Client: The target is an antibiotic biosynthesis monooxygenase from Actinomycetes. Its site spans helices, strands and the N-terminal loop, and the binder is an antibody Fv.

Target: MNIVVPEGSGPVGICGFARPRPERAEELERLLLSFVEPTRAEPGAWQYQVHRAAADPTTLVFYELWRSGDDLLRHLARPDLVRFQETRMEYLREDLEIHWLTPLTAETPARGPRQDA

Starting binder: VH: EVQLLESGGGLVQPGGSLRLSCAASGFTFRRYWMSWVRQAPGKGLEWVSSIVALGDPPYYADSVKGRFTISRDNSKNTLYLQMNSLRAEDTAVYYCAREDLFLGLNFQALGVWGQGTTVTVSS VL: QAVLTQPASLSASPGASASLTCTLRSGINVDFKIIYWYQQKPGSPPQYLLRYFNDSNKQQGSGVPSRFSGSKDASANAGILLISGLQSEDEADYYCMIKHDGKHVFGGGTKLTVL

The two are predicted to dock like this:
């Protein structure tokens, strides 16, 4: 998977798919849900949502919108996210499918502007 | 062309200090995690330390934790390794390496390497 | 016990194949680890060759010939680097690496001699 955080200064969106091993599906769901509240508290985390795919409820679909690539890079440096990146293939039957998004509509920040970016 | 160039190696006595530098060019330095990997004479590769794109947190091998400090100056495209309380076993060629990344945290490969700088710790 | 074990040396003839193994310590399951491979020629820094998790999740390093490939032998708990059509320039040291307990861990390396 050849996905690098976009280098532009503007907002960054993510649409991602996690396809768990059947025996780890409930555990992966709980793990990904555990990231939601802490992530929404981060500066520049405009949206952070997790869904089940309707046609295959073990597939988890996540949507993220970040004020900037730097905010996303800071998020990904959290110890819990670093641990997930090391261990993710223990949960997954195939690697994460990630699609970068460029927002076309205006977004009202969920939190105040990044002060130290 | 992507390049990494280490400097600052030399001869030092046990207990001494050295500061290594790695000058980066040809890529957006602040977007990549960076690592130091060392190789003692006639021996294999040993990971020493890594640092995230924005400079905090750092990560260390147990063998150097508390003695070495990794840092970076993204305005100068430079990676550093401050080595204190040096020991004979720290004698090695020290390589600077860029982690080629998925999502900025994915330590998938050390895809770009410098030429190395030699540190000799001897009485 | 070392986390990764590689044979110290291996010899093979030009045009043949070489199979380099990287055995993980008991308690670390190769099926759940991405195995990274590096080549180092005398007097030069290491160069990234490829990584292998499975046939659907692998990556060749930039400019690395397709005669280099990765695989796994689950019964031996090992990653494998296969070099087919051996050429004299393939004579080098080869290192495997995994991420384990938040660290990059290298094997001891295999010196490949092409006779």
């Amino acid at each position: 998977m050849n996905i690098v955080v976009p280098e532009g200064s503007g907002p960054v969106g993510i649409c991602g798919f996690a396809r768990p091993r059947p025996e780890r599906a409930e555990e992966l769901e709980r793990l990904l849900l555990s990231f939601v509240e802490p992530t929404r508290a981060e500066p520049g985390a405009w949206q952070y949502q997790v869904h089940r795919a309707a046609a295959d409820p073990t597939t988890l679909v996540f949507y993220e919108l970040w004020r900037s690539g730097d905010d996303l890079l800071r998020h990904l440096a959290r110890p819990d996210l670093v641990r997930f990146q090391e261990t993710r293939m223990e949960y997954l039957r195939e690697d994460l499918e990630i699609h970068w998004l460029t927002p076309l509509t205006a977004e009202t920040p969920a939190r105040g502007p990044r002060q130290d970016a | 062309e992507v390049q990494l160039l280490e400097s600052g190696g030399g001869l030092v006595q046990p207990g001494g200090s050295l500061r290594l530098s790695c000058a980066a060019s040809g890529f957006t330095f602040r977007r990549y995690w960076m690592s130091w990997v060392r190789q003692a004479p006639g021996k294999g590769l040993e990971w020493v330390s890594s640092i995230v794109a924005l400079g905090d947190p750092p990560y260390y091998a147990d063998s150097v934790k508390g003695r070495f400090t990794i840092s970076r100056d993204n305005s100068k495209n430079t990676l550093y390794l401050q080595m204190n309380s040096l020991r004979a076993e720290d004698t090695a060629v020290y390589y600077c390496a860029r982690e080629d990344l998925f999502l900025g945290l994915n330590f998938q490969a050390l895809g770009v390497w410098g030429q190395g700088t030699t540190v000799t710790v001897s009485s | 016990q070392a986390v990764l074990t590689q044979p110290a040396s291996l010899s093979a003839s030009p045009g043949a194949s070489a199979s380099l193994t990287c055995t993980l310590r008991s308690g670390i399951n190769v099926d759940f680890k991405i195995i990274y491979w590096y080549q180092q020629k005398p007097g030069s820094p290491p160069q990234y060759l490829l990584r292998y998790f499975n046939d659907s999740n692998k990556q060749q390093g930039s400019g690395v010939p397709s005669r280099f490939s990765g695989s796994k032998d689950a019964s031996a708990n090992a990653g494998i680097l296969l070099i087919s059509g051996l050429q004299s320039e393939d004579e080098a040291d080869y290192y495997c690496m995994i991420k384990h307990d938040g660290k990059h861990v290298f094997g001891g390396g295999t010196k490949l001699t092409v006779l």

Consultant: All structures and outcomes here are computed predictions, untested by experiment. Numbering runs sequentially along each chain. Binder residues carry VH or VL; the others are the target's.

Client: After VH G104V, how well does the Fv bind?

Consultant: About as well as before, by prediction. Valine reaches Ile98, where glycine has no steady contact, but VH Arg31 and VH Leu54 each give up an interaction. The start remains the running best.

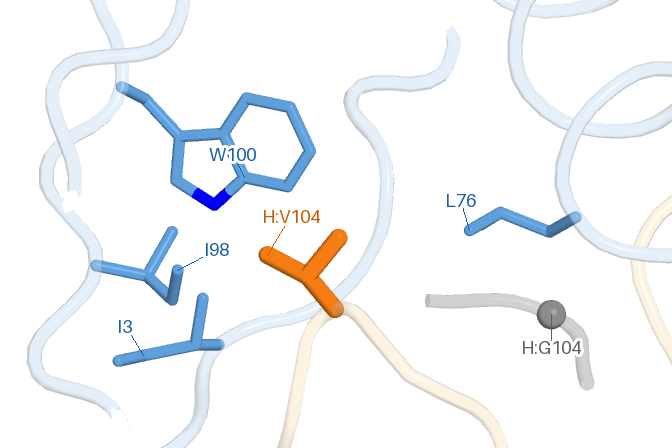
VH G104V near Ile98, with the old binder overlaid on the new pose, the old residue gray, the new orange and the target blue. The close-ups each come from a single predicted structure, whose polar contacts are dashed; the description keeps to bonds found in a majority of the models.

Client: Would VH Q108F make a stronger or weaker binder?

Consultant: Stronger, in the model, so it is carried forward. Glutamine has no steady partner at this CDR-H3 position, whereas the ring lies against Gln85 and Glu86, plausibly covering their side-chain carbons. The VH Asn106 backbone also gains a hydrogen bond to Gln85, and Asp95 trades a hydrogen bond with VL Asn57 for a salt bridge with VL Arg51.

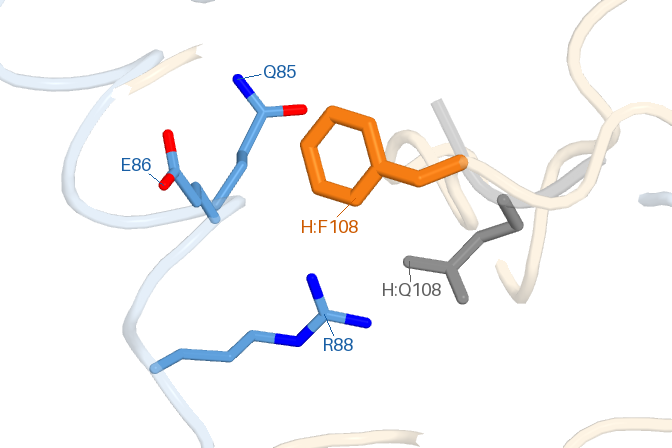
VH Q108F beside Gln85, Glu86 and Arg88.

Client: Would VH R30F bind better or worse than the running best?

Consultant: Far worse, by prediction. This CDR-H1 arginine forms a salt bridge with Asp70, which phenylalanine only grazes. Losing the charge pair is the likely cause, and neighbouring packing on Val5 and Leu73 goes too.

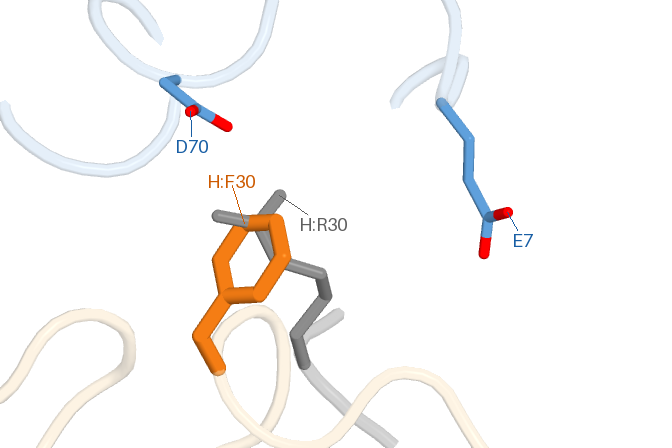
VH R30F near Glu7 and Asp70.

Client: How well does it bind after VH P57A?

Consultant: The expected binding is similar, so proline stays. It merely brushes Ala77 from CDR-H2, and alanine's lack of contact seems to cost little.

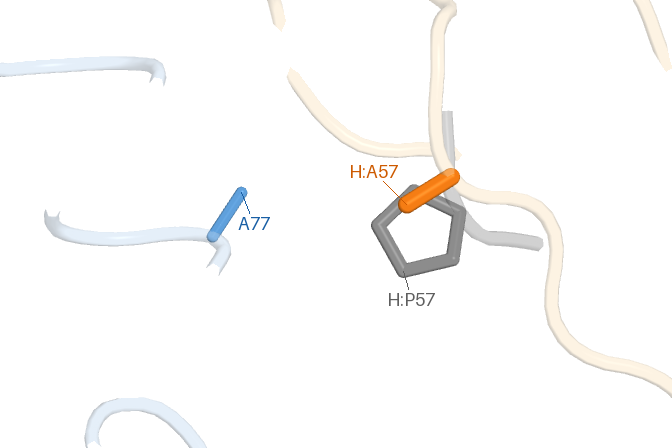
VH P57A beside Ala77.

Client: Is VH L101F stronger or weaker?

Consultant: Neither, as modelled, so leucine stays. The CDR-H3 ring keeps the contact with Val4 and adds Val5, but a backbone hydrogen bond to Asn2 disappears, perhaps cancelling the gain.

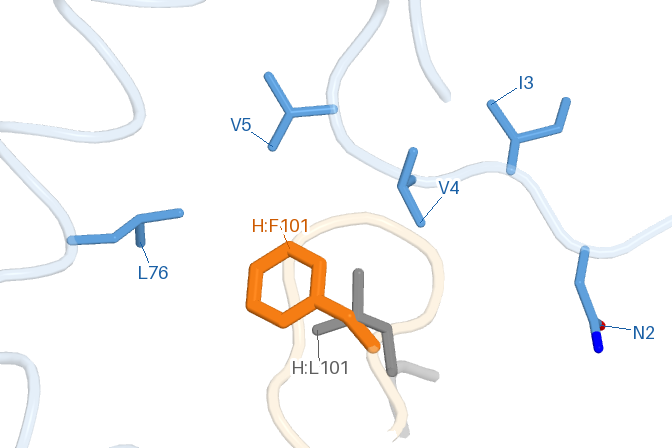
VH L101F near Asn2, Val4 and Val5.

Client: Does VH D56L bind better or worse?

Consultant: Worse, the prediction says. Leucine rests on Ala77, which the CDR-H2 aspartate hardly reaches, but the pose shifts and CDR-H1 loses contacts with Val5 and Glu7. That rearrangement may outweigh the new packing.

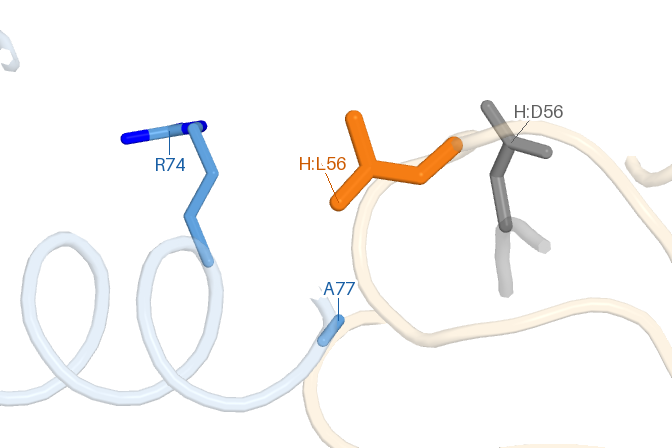
VH D56L near Arg74 and Ala77.

Client: How does binding fare after VH W33L?

Consultant: It is predicted to fall. The CDR-H1 tryptophan lies against Val82, while leucine holds no steady contact. Being hydrophobic is apparently insufficient without the reach.

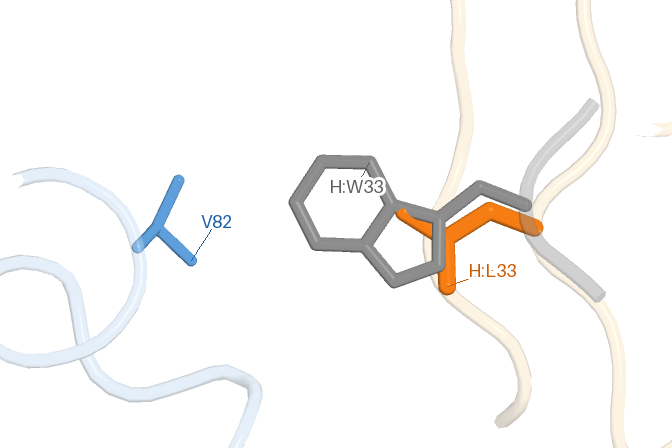
VH W33L beside Val82.

Client: Would you call VH L103V stronger or weaker?

Consultant: Weaker, as computed. Leucine meets Ile98 from CDR-H3; the shorter, beta-branched valine only skims Met1 and Ile3. The salt bridge from VH Arg31 to Asp70 also goes, so the cost may not be local.

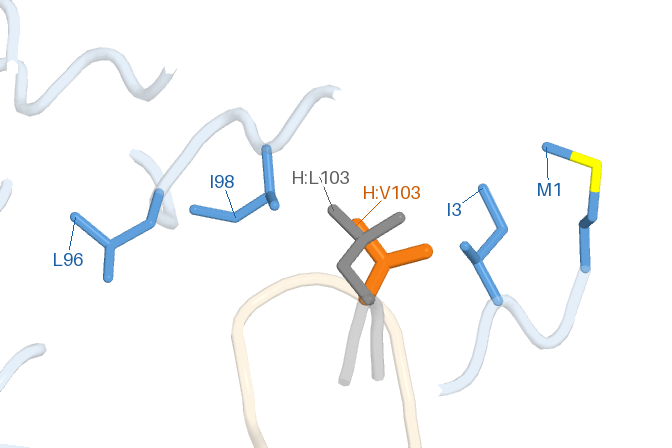
VH L103V near Met1, Ile3 and Ile98.

Client: Is VL G102N better or worse than the running best?

Consultant: About the same in the model, so glycine stays. This CDR-L3 position hydrogen-bonds to Glu86 through its backbone, which either residue can supply.

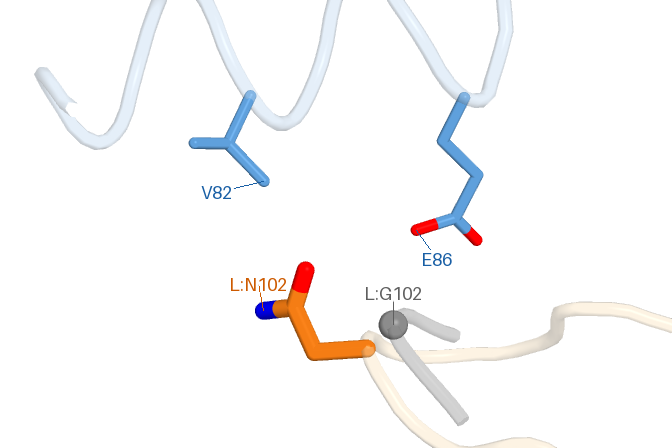
VL G102N near Val82 and Glu86.

Client: After VH W33N, how well does it bind?

Consultant: Less well, by prediction. Small, polar asparagine loses Val82 just as leucine does. Together, these rounds suggest that tryptophan's large ring is what spans the gap.

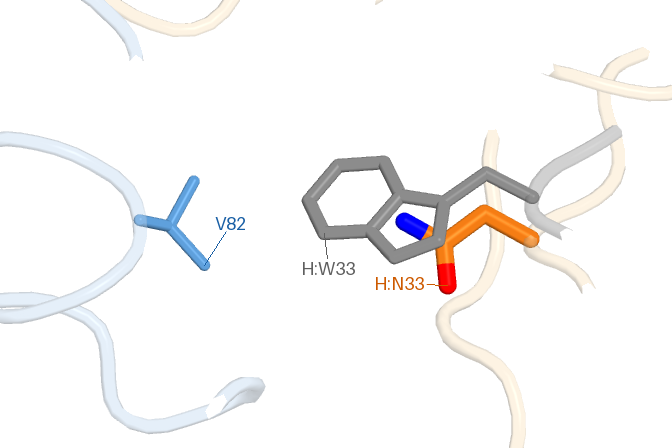
VH W33N beside Val82.

Client: Would VL F32I give a stronger or weaker binder?

Consultant: Weaker, as modelled. Both CDR-L1 side chains sit against Glu90, so the contacts don't explain it. A flat ring may simply fit better than a branched chain.

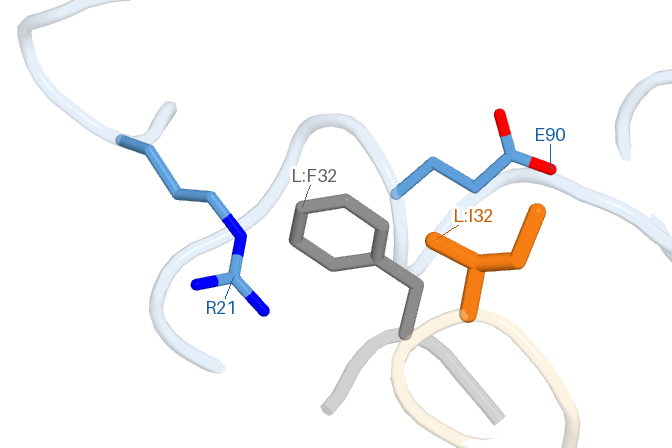
VL F32I near Arg21 and Glu90.

Client: Would VH T28D bind better or worse?

Consultant: It is expected to bind worse. Threonine in CDR-H1 leans on Glu7, and aspartate loses that contact, plausibly because the negative charges repel.

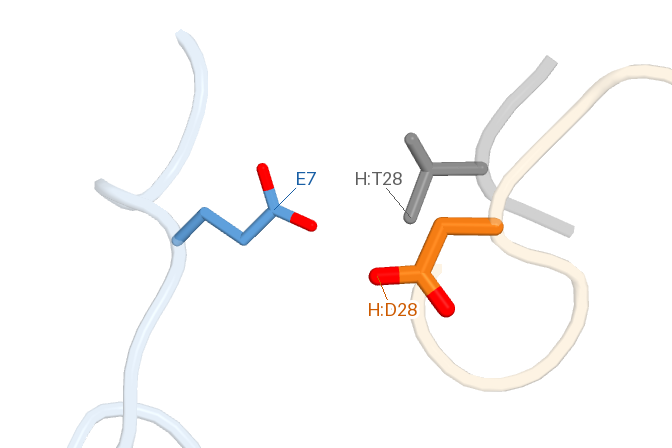
VH T28D beside Glu7.

Client: How well does it bind with VL H100N?

Consultant: Much as before, by prediction, and histidine stays. Both residues only graze Glu86 from CDR-L3, so little changes at the interface.

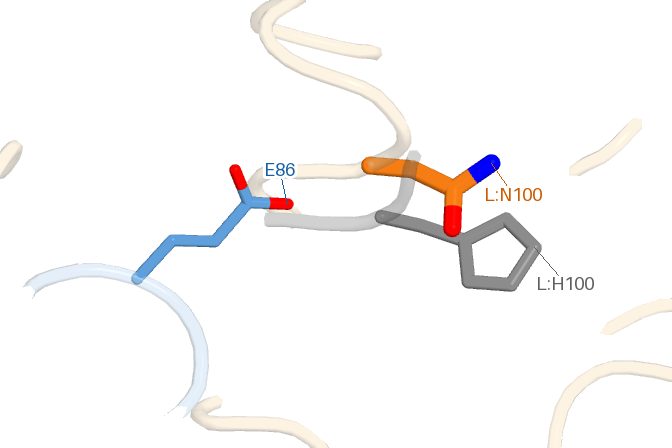
VL H100N beside Glu86.

Client: Does VH L54V make it stronger or weaker?

Consultant: Weaker, in the model. This CDR-H2 leucine lies along a helix, against Asp70, Leu73 and Arg74. Valine retains only Arg74 and the pose shifts, suggesting it is too short for that patch.

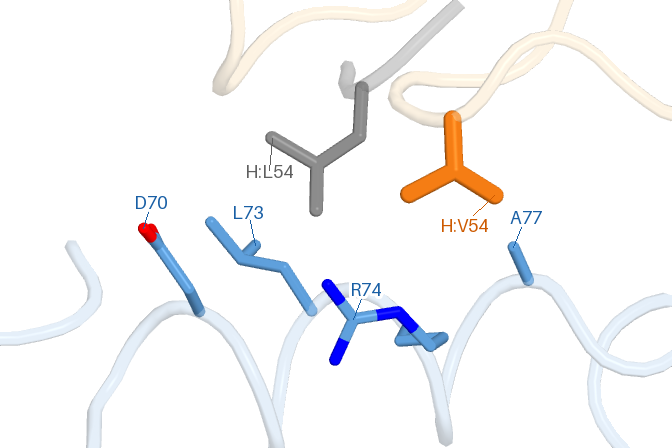
VH L54V near Asp70, Leu73 and Arg74.

Client: Would VL I34F bind better or worse than the running best?

Consultant: Better, by prediction, and it joins VH Q108F in the running best. Isoleucine contacts Met89 from CDR-L1; phenylalanine keeps that and extends to Arg88. The ring probably suits their long, flexible side chains. VL Lys33 also gains a salt bridge with Glu86, although the like-charged VL Asp101 comes close to it too, and Asp95 switches from VL Arg51 back to VL Asn57.

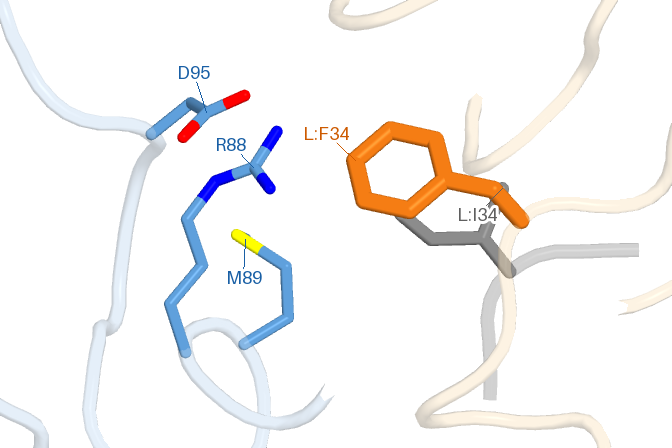
VL I34F near Arg88, Met89 and Asp95.

Client: After VH L103P, how well does it bind?

Consultant: About equally well, as computed, so leucine stays. Proline gives up leucine's packing on Ile3 and Ile98, so the contacts don't explain the tie. That cautions against blaming valine's earlier result on losing Ile98 alone.

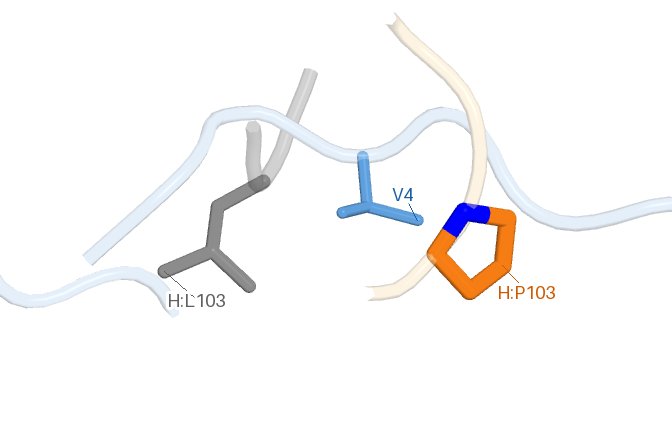
VH L103P near Val4, with the old binder overlaid on the new pose.

Client: Would VH F102Y be stronger or weaker?

Consultant: Neither; predicted binding is comparable, and phenylalanine stays. It brushes Met1 and Ile3 from CDR-H3, while tyrosine brushes Asn2 and Ile3, its hydroxyl finding no steady partner.

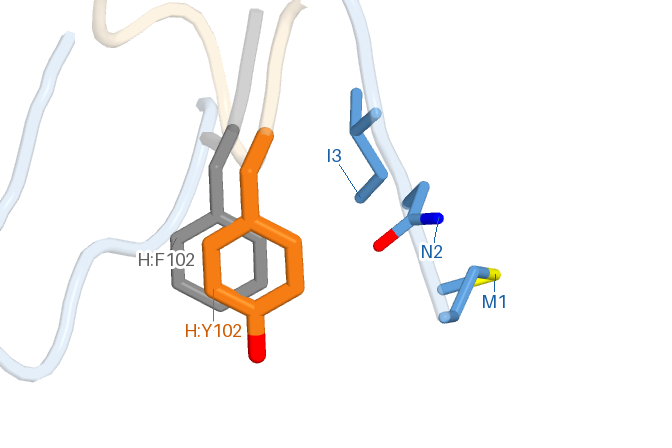
VH F102Y near Met1, Asn2 and Ile3.

Client: Which design is best overall?

Consultant: The one carrying VH Q108F and VL I34F. It is predicted to bind far better than the start, with a confidently modelled interface.

Its sequence: VH: EVQLLESGGGLVQPGGSLRLSCAASGFTFRRYWMSWVRQAPGKGLEWVSSIVALGDPPYYADSVKGRFTISRDNSKNTLYLQMNSLRAEDTAVYYCAREDLFLGLNFFALGVWGQGTTVTVSS VL: QAVLTQPASLSASPGASASLTCTLRSGINVDFKFIYWYQQKPGSPPQYLLRYFNDSNKQQGSGVPSRFSGSKDASANAGILLISGLQSEDEADYYCMIKHDGKHVFGGGTKLTVL

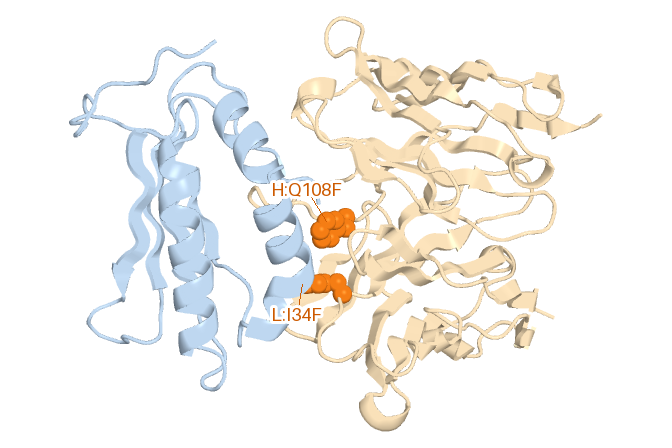
The final complex, with the target pale blue, the binder pale orange, and VH Q108F and VL I34F as orange spheres.

Client: What does this target want from a binder?

Consultant: The predictions favor aromatic rings along the stretch from Val82 to Glu90: VH Trp33 on Val82, VH Phe108 on Gln85 and Glu86, VL Phe34 on Arg88 and Met89, and VL Phe32 on Glu90. Elsewhere, they favor positive charge facing Asp70, supplied by VH Arg30 and VH Arg31, the hydrophobic reach of VH Leu54 across Leu73, and neutral VH Thr28 beside Glu7.

They argue against removing the VH Arg30 charge, placing an acid next to Glu7, or shrinking VH Trp33, VH Leu54 or VL Phe32. Leucine at VH 56 and valine at VH 103 are also disfavored. Extra hydrophobic contact alone is no guarantee: the predicted gains come from rings that cover the helix around Gln85 to Met89 while the other anchors hold.